# A nanobody against a Sphingomonas DUF6894 protein

The surface this nanobody covers takes in a helix, several strands and a loop of a DUF6894 domain-containing protein from an unclassified Sphingomonas. All structures and binding effects here are model predictions, and experiments might show otherwise.

Target: MTIYFFNIIEGDEYISDLEGIDCSDLAAVQKAAIAGASGLIAEAMKKGEQDYRGRFEVADERGATVLSLAFACPITIKIIPPLAKES

Starting nanobody: QVQLQESGGGLEQPGGSLRLSCATSGVTSGIIALGWYRQAPGKQRELVATFKGGRNIDYADFVEGRFTISRDNAKNTVYLQMNGLRPEDTAVYYCHARRLDFEKYSVEHYWGQGTQVTVSS

This is the structural model for those sequences.
Amino acid sequence: MTIYFFNIIEGDEYISDLEGIDCSDLAAVQKAAIAGASGLIAEAMKKGEQDYRGRFEVADERGATVLSLAFACPITIKIIPPLAKES
Amino acid sequence: QVQLQESGGGLEQPGGSLRLSCATSGVTSGIIALGWYRQAPGKQRELVATFKGGRNIDYADFVEGRFTISRDNAKNTVYLQMNGLRPEDTAVYYCHARRLDFEKYSVEHYWGQGTQVTVSS
């Protein structure tokens, strides 16, 4: 188990992960990064955003980047009117 | 679970100062924002100041340099130093954490119980 730091880049903002997460290997790191991206996208959907983009820069304890994962999700939610009833 | 407990609220005169504290405990991995919101009676909860990750700080425009957010990682505590208090600062102040939960594939929001700040006119 090794601690990895899942830093996030959102536009011009750099969000550093100060505590890190224990992962067994780099496959676990990738799975965690994908899970994290899914959570961020879901939050953007709940807030009504129409586009969400970000990037993980995952670092090991030495500060070396072991994974860079970009994600971009256009979000379109349309309310389709019900069929009109003639009265 | 992130546990947040505020303290330091109270009654103050206009122009006075207060320091709010928020102790954090429980699961702290994945916290991507940690800071303060407030809610006055009949109003929506609004951001006051927050850390975004470890270094970036975002202040609401109404703060106008009067409040300073800080943290002591050794004590797992975030502070809000409130100077130049005005009657319109009267509100319940809440500590807030935004956490990315890698097991639930979600962003979780955590709130403290709130601490009352009252600035008499």
């Amino acid at each position: 188990m090794t601690i990895y730091f899942f830093n996030i880049i959102e536009g011009d903002e750099y969000i550093s992960d100060l505590e890190g997460i224990d992962c067994s290997d780099l496959a676990a790191v990738q799975k965690a990064a994908i899970a994290g991206a899914s959570g961020l996208i879901a939050e953007a959907m709940k807030k009504g955003e129409q586009d969400y983009r970000g990037r993980f820069e995952v670092a090991d304890e030495r500060g070396a980047t072991v994974l860079s994962l970009a994600f971009a999700c256009p979000i379109t939610i349309k309310i389709i009117p019900p069929l009109a009833k003639e009265s | 679970q992130v546990q947040l407990q505020e303290s330091g609220g109270g009654l103050e005169q206009p122009g006075g100062s207060l320091r709010l504290s928020c102790a954090t405990s429980g699961v702290t991995s994945g916290i991507i924002a940690l800071g303060w919101y407030r809610q006055a009676p009949g109003k929506q909860r609004e951001l006051v100041a927050t850390f975004k990750g470890g270094r970036n700080i975002d202040y609401a425009d109404f703060v106008e340099g009067r409040f300073t957010i800080s943290r002591d990682n050794a004590k797992n505590t975030v502070y809000l130093q409130m100077n130049g208090l005005r009657p319109e600062d009267t509100a319940v102040y809440y500590c807030h954490a935004r956490r990315l939960d890698f097991e639930k594939y979600s962003v979780e929001h955590y709130w403290g119980q709130g601490t009352q700040v009252t600035v008499s006119s």

Numbering runs sequentially along each chain, without an antibody scheme. Substitutions are always in the nanobody, and each variant is compared with the baseline, the best design so far.

## CDR1 and the target's loop

What does S29P+I32P do in CDR1? Predicted affinity falls sharply. In the baseline, S29 grazes target E19 and I32 rests against target I15, but the variant cannot be placed reliably. Proline restricts the backbone and removes its hydrogen-bond donor, so these substitutions may distort CDR1.

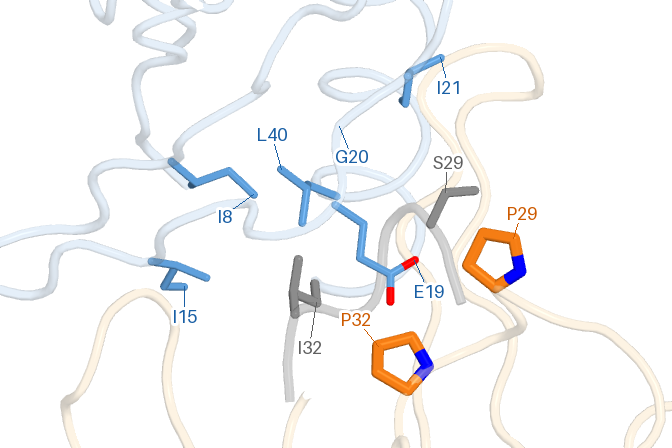
S29P+I32P laid onto the baseline pose near target I15 and E19, with old side chains gray, new ones orange and target residues blue. Dashes in these pictures mark polar contacts in a single prediction; a bond that most other predictions lack is treated as absent in the text.

How does T28I+D58K, in CDR1 and CDR2, fare? Computed binding goes up, making this the baseline. Residue 28 trades its hydrogen bond to target E19 for packing against it. Residue 58 has no lasting contact either way, though a positive charge may suit this acidic surface. Neither substitution can be credited alone.

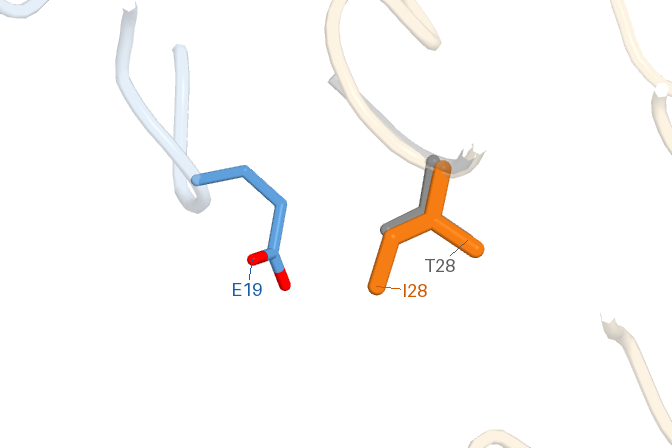
T28I beside target E19.

## The hydrophobic patch and CDR3

What follows from L100G+Y105F in CDR3? The predicted effect is strongly negative, and no dependable pose emerges. L100 had lain against target G36, G39, L40 and F56, and Y105 against A35. Helix glycines leave room for a partner's side chain, so removing the leucine probably costs more than removing tyrosine's hydroxyl.

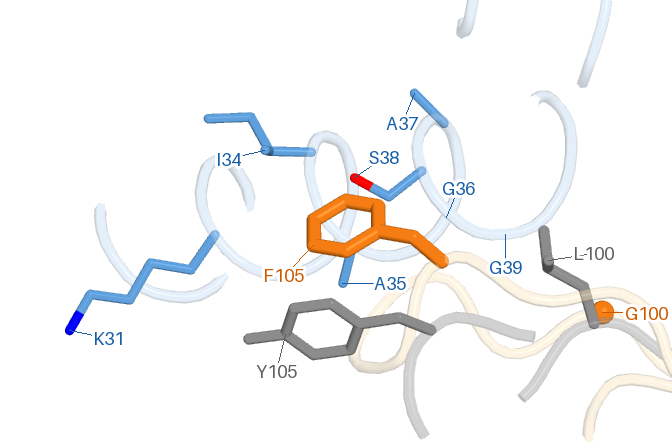
L100G+Y105F laid onto the baseline pose, along target A35, G36 and G39.

And F102L+V107N, also in CDR3? Computed binding drops steeply, leaving the pose uncertain. The F102 ring had sat among target F6, I21, A32, G36 and F56, while V107 met L40 and E43. A smaller side chain at one site and a polar one at the other could both weaken hydrophobic packing.

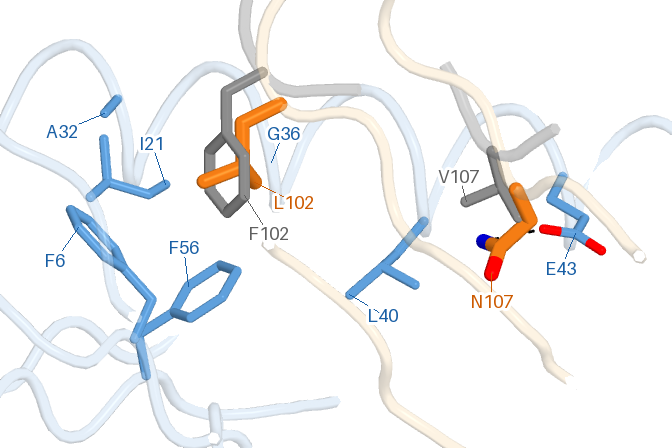
F102L+V107N with target F6, I21, L40 and E43.

What happens with I32V+L100Y? Predicted affinity falls a long way, and there is no trustworthy placement. Valine may reach target I15 less well than isoleucine, while tyrosine may be too bulky for leucine's place beside target G36 and L40.

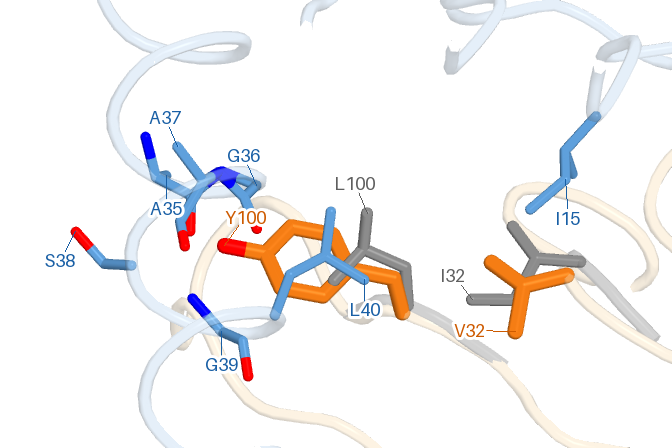
I32V+L100Y laid onto the baseline pose near target I15, G36 and L40.

## The strand edge and the helix

Where does I28T+G54I lead? Computed binding goes down. T28 regains its hydrogen bond to target E19, and S29 adds one from its backbone. In CDR2, I54 touches target S16 and L18 but loses glycine's backbone hydrogen bonds to S16. A branched side chain may prevent the close approach they require.

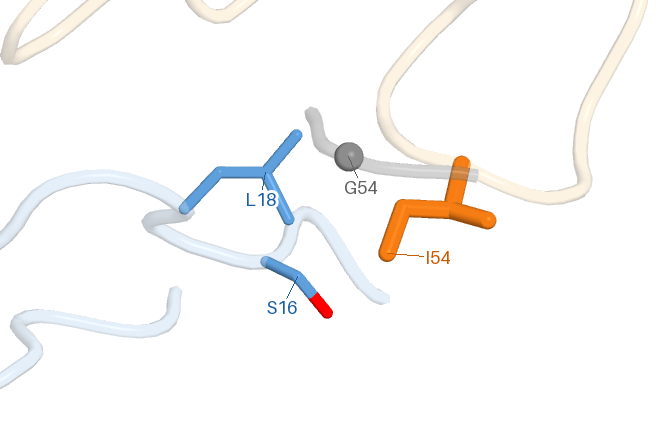
G54I beside target S16 and L18.

What comes of N56D+L100P, in CDR2 and CDR3? The predicted effect is negative. N56 had hydrogen-bonded to the backbone of target Y14, whereas aspartate, lacking a side-chain donor, only brushes that residue. Proline keeps just L40 of leucine's target partners. The G54 bonds to target S16 also vanish, and a new salt bridge from R98 to target E10 does not compensate.

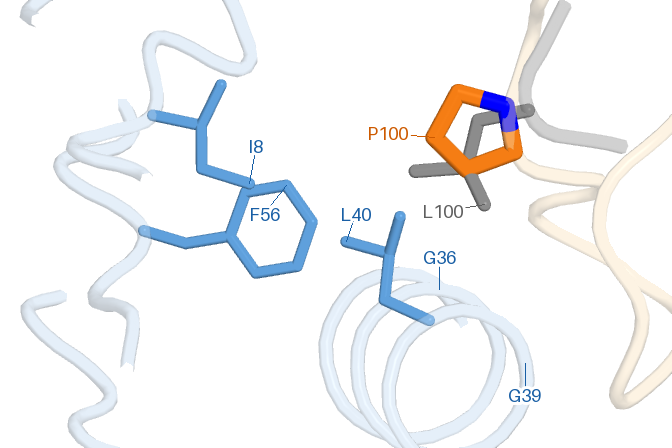
L100P with target G36, G39, L40 and F56.

How about F102G+Y105M? Predicted affinity falls heavily, with no reliable pose to inspect. Glycine leaves nothing to fill the space between target F6, I21 and F56, and methionine replaces the ring over target A35. The emptied hydrophobic site is a likely cause, though not an isolated one.

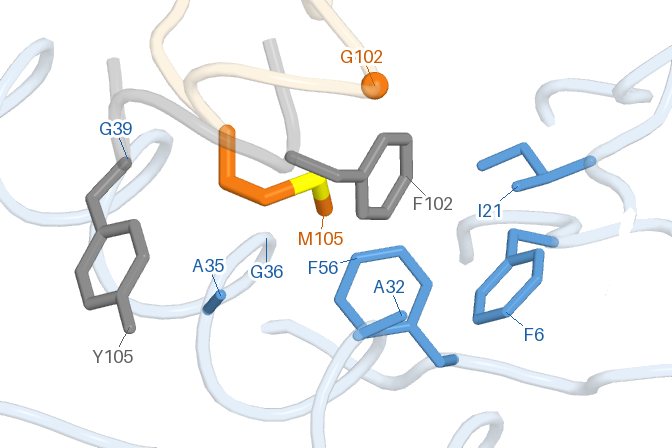
F102G+Y105M with target F6, I21, A35 and F56.

What does CDR2 make of K52N+N56W? Computed binding goes down. The salt bridge from K52 to target E13 becomes a neutral hydrogen bond. Tryptophan leans against E13 but gives up the bond to target Y14, and G54 again loses its bonds to target S16. The added bulk apparently cannot replace these polar contacts.

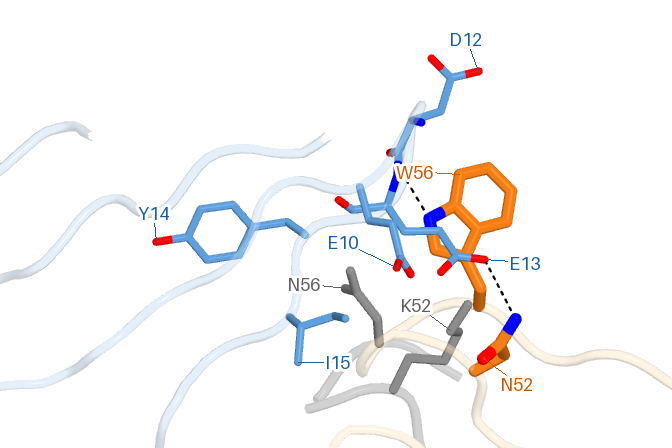
K52N+N56W beside target E13 and Y14.

What about N56G+K104G, in CDR2 and CDR3? Predicted affinity rises, and both substitutions enter the baseline. Neither glycine holds a steady contact, so the bond to target Y14 proves dispensable. Nearby, R98 gains a salt bridge to target E10 and no longer sits close to the like-charged target K47. That may help, but the E10 bridge also appears in variants that lose ground, so the explanation is incomplete.

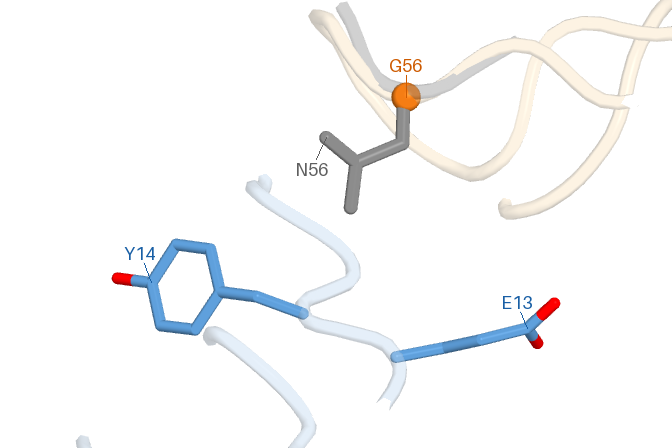
N56G near target E13 and Y14.

How does the design respond to K52R+V107L? The predicted effect is severely negative, and the pose is no longer dependable. Arginine preserves the charge facing target E13, and leucine the hydrophobicity facing target L40. Both are larger than the residues they replace, so fit may matter as much as chemical class.

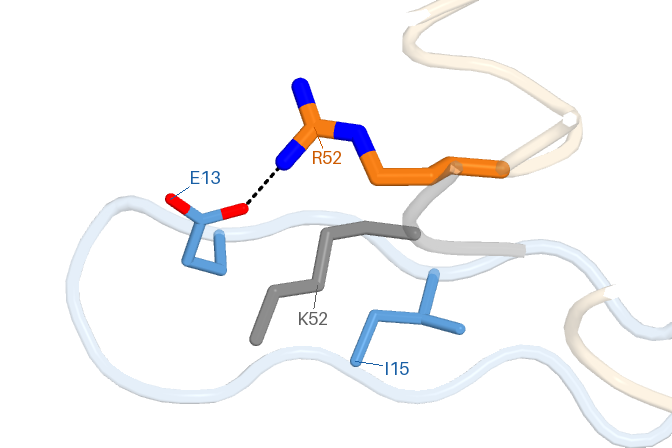
K52R beside target E13 and I15.

What is the result of F102L+S106D in CDR3? Computed binding goes down. Leucine still meets target F6, I21 and A32 but loses G36 and F56. Residue 106, which only skimmed target G39, now forms a salt bridge with target K46, apparently too little to offset the poorer packing. The milder loss than with F102L+V107N hints that V107N is costly, though the baselines differ.

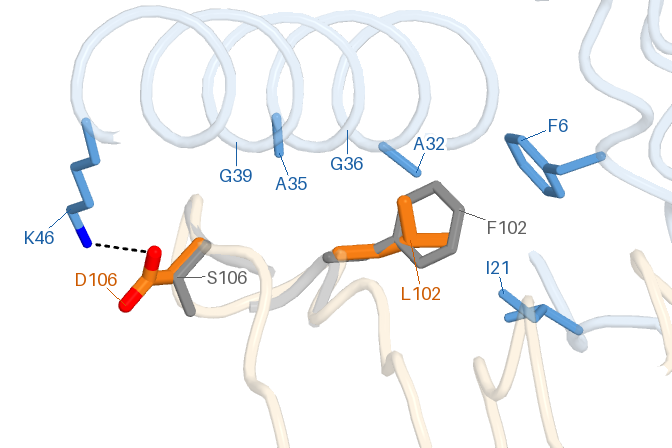
F102L+S106D with target F6, I21, A32 and K46.

## Across the loop, strands and helix

What does I28T+G30Q bring to CDR1? The predicted effect is positive, and this variant becomes the baseline. G30 had no steady partner, but glutamine hydrogen-bonds to target D17 and the G20 backbone, bonds to E19 through its own backbone, and lies against I21. Elsewhere, I32 reaches target I8, R55 meets L18, and K58 forms a salt bridge with E13. T28 now only grazes target E19, so glutamine is the likelier contributor.

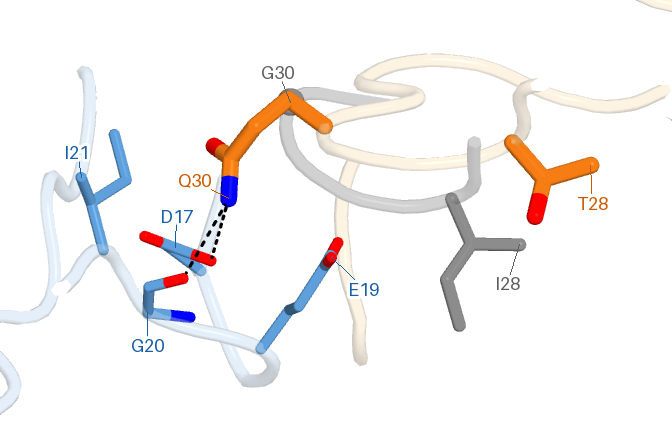
I28T+G30Q with target D17, E19, G20 and I21.

How does K52Y+H109N, in CDR2 and CDR3, compare? Predicted affinity falls. Asparagine preserves histidine's hydrogen bond to target E43. Tyrosine stays against target E13 but cannot form a salt bridge, and I32 loses target I8. As with K52N, the missing charge is a plausible cause.

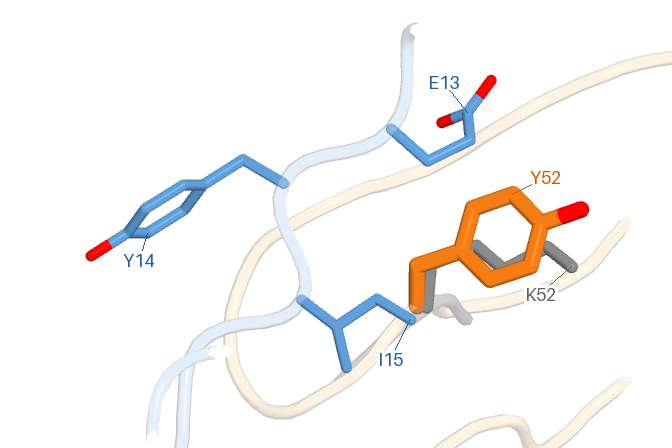
K52Y beside target E13, Y14 and I15.

What happens under Q30L+F102M? Computed binding goes down, and the pose shifts. Leucine exchanges glutamine's hydrogen bonds for contact with target I8, S16 and D17, including a backbone bond to S16. Methionine keeps the ring's partners except target F56. S29 gains bonds to the target's loop, but K52 loses target E13, so the new arrangement seems to sacrifice more than it adds.

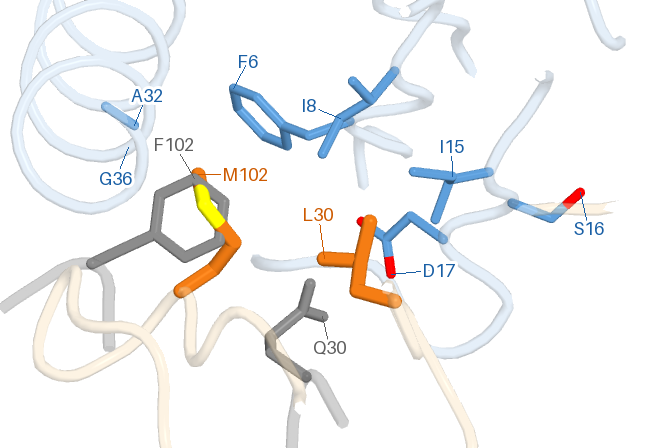
Q30L+F102M with target F6, I8, S16 and D17.

And L100T+V107T in CDR3? The predicted effect is negative and large. T100 retains target G36 but loses L40 and F56. T107 keeps valine's contacts and adds hydrogen bonds to the backbone of target G39 and L40. Extra polar bonds seem a poor exchange for hydrophobic coverage here.

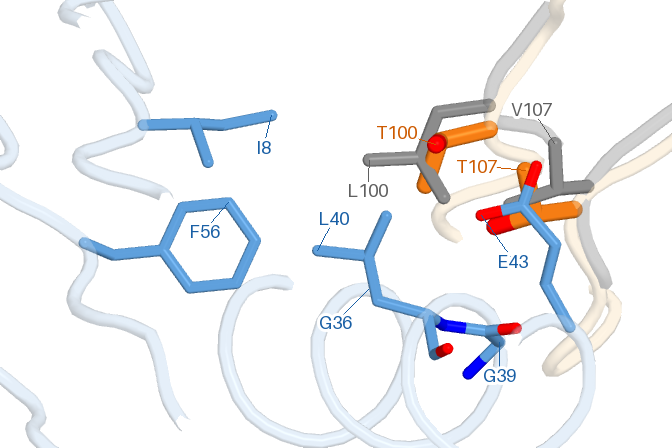
L100T+V107T with target G36, G39, L40 and F56.

Where does Q30G+K58I leave the design? Predicted affinity falls. Glycine gives up glutamine's contacts with the target's loop, and isoleucine loses the salt bridge to target E13. The contacts from I32 to target I8 and R55 to target L18 disappear too. This supports a role for Q30, K58 or both.

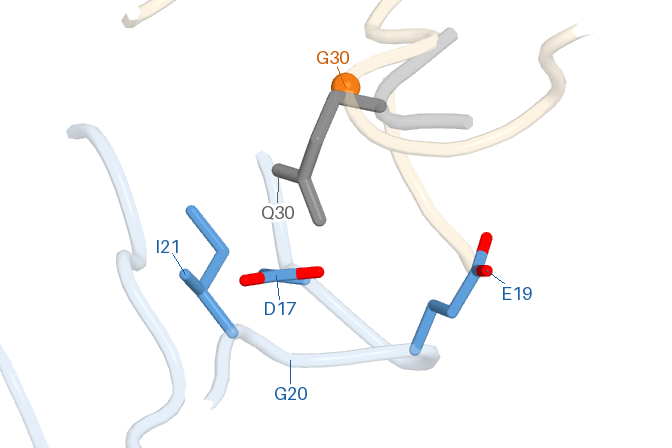
Q30G near target D17, E19, G20 and I21.

## The final interface

The best design is the baseline reached with I28T+G30Q. It differs from the start by G30Q+N56G+D58K+K104G, with residue 28 back to threonine. Its predicted affinity is far higher than the start's, and its interface is modelled with confidence.

Final nanobody: QVQLQESGGGLEQPGGSLRLSCATSGVTSQIIALGWYRQAPGKQRELVATFKGGRGIKYADFVEGRFTISRDNAKNTVYLQMNGLRPEDTAVYYCHARRLDFEGYSVEHYWGQGTQVTVSS

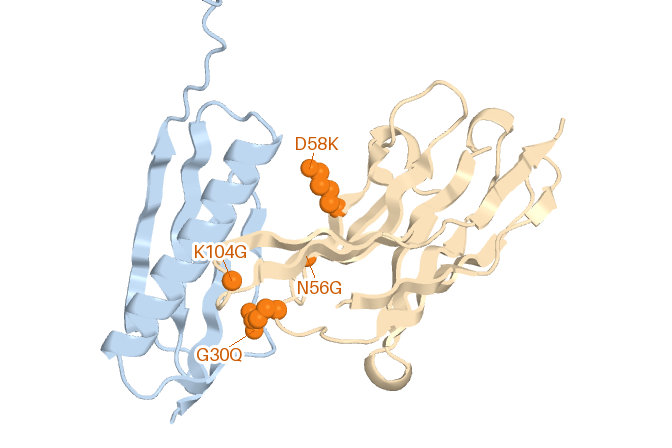
The final complex, with the target pale blue, the nanobody pale orange and side chains that differ from the start as orange spheres.

Substitutions came in pairs, so preferences at single positions are inferences. The predictions favor a closely fitted hydrophobic CDR3: an aromatic F102 among target F6, I21 and F56, L100 against G36 and L40, and a compact V107 beside L40. Y105 covers target A35 and S38, while I32 in CDR1 meets I8 and I15.

Around this core, they favor polar partners for the target's acidic residues: K52 and K58 for E13, R98 for E10 and E43, H109 for E43, and Q30 for the D17 to G20 loop. Glycine at 54 appears to permit backbone bonding to target S16, and binder positions 56 and 104 need no side chain.

The predictions argue against prolines in CDR1, bulk at 54, removing the charge at 52, and resizing or adding polarity to 100, 102 or 107. A new hydrogen bond or salt bridge does not improve computed binding in the variants that also give up core packing.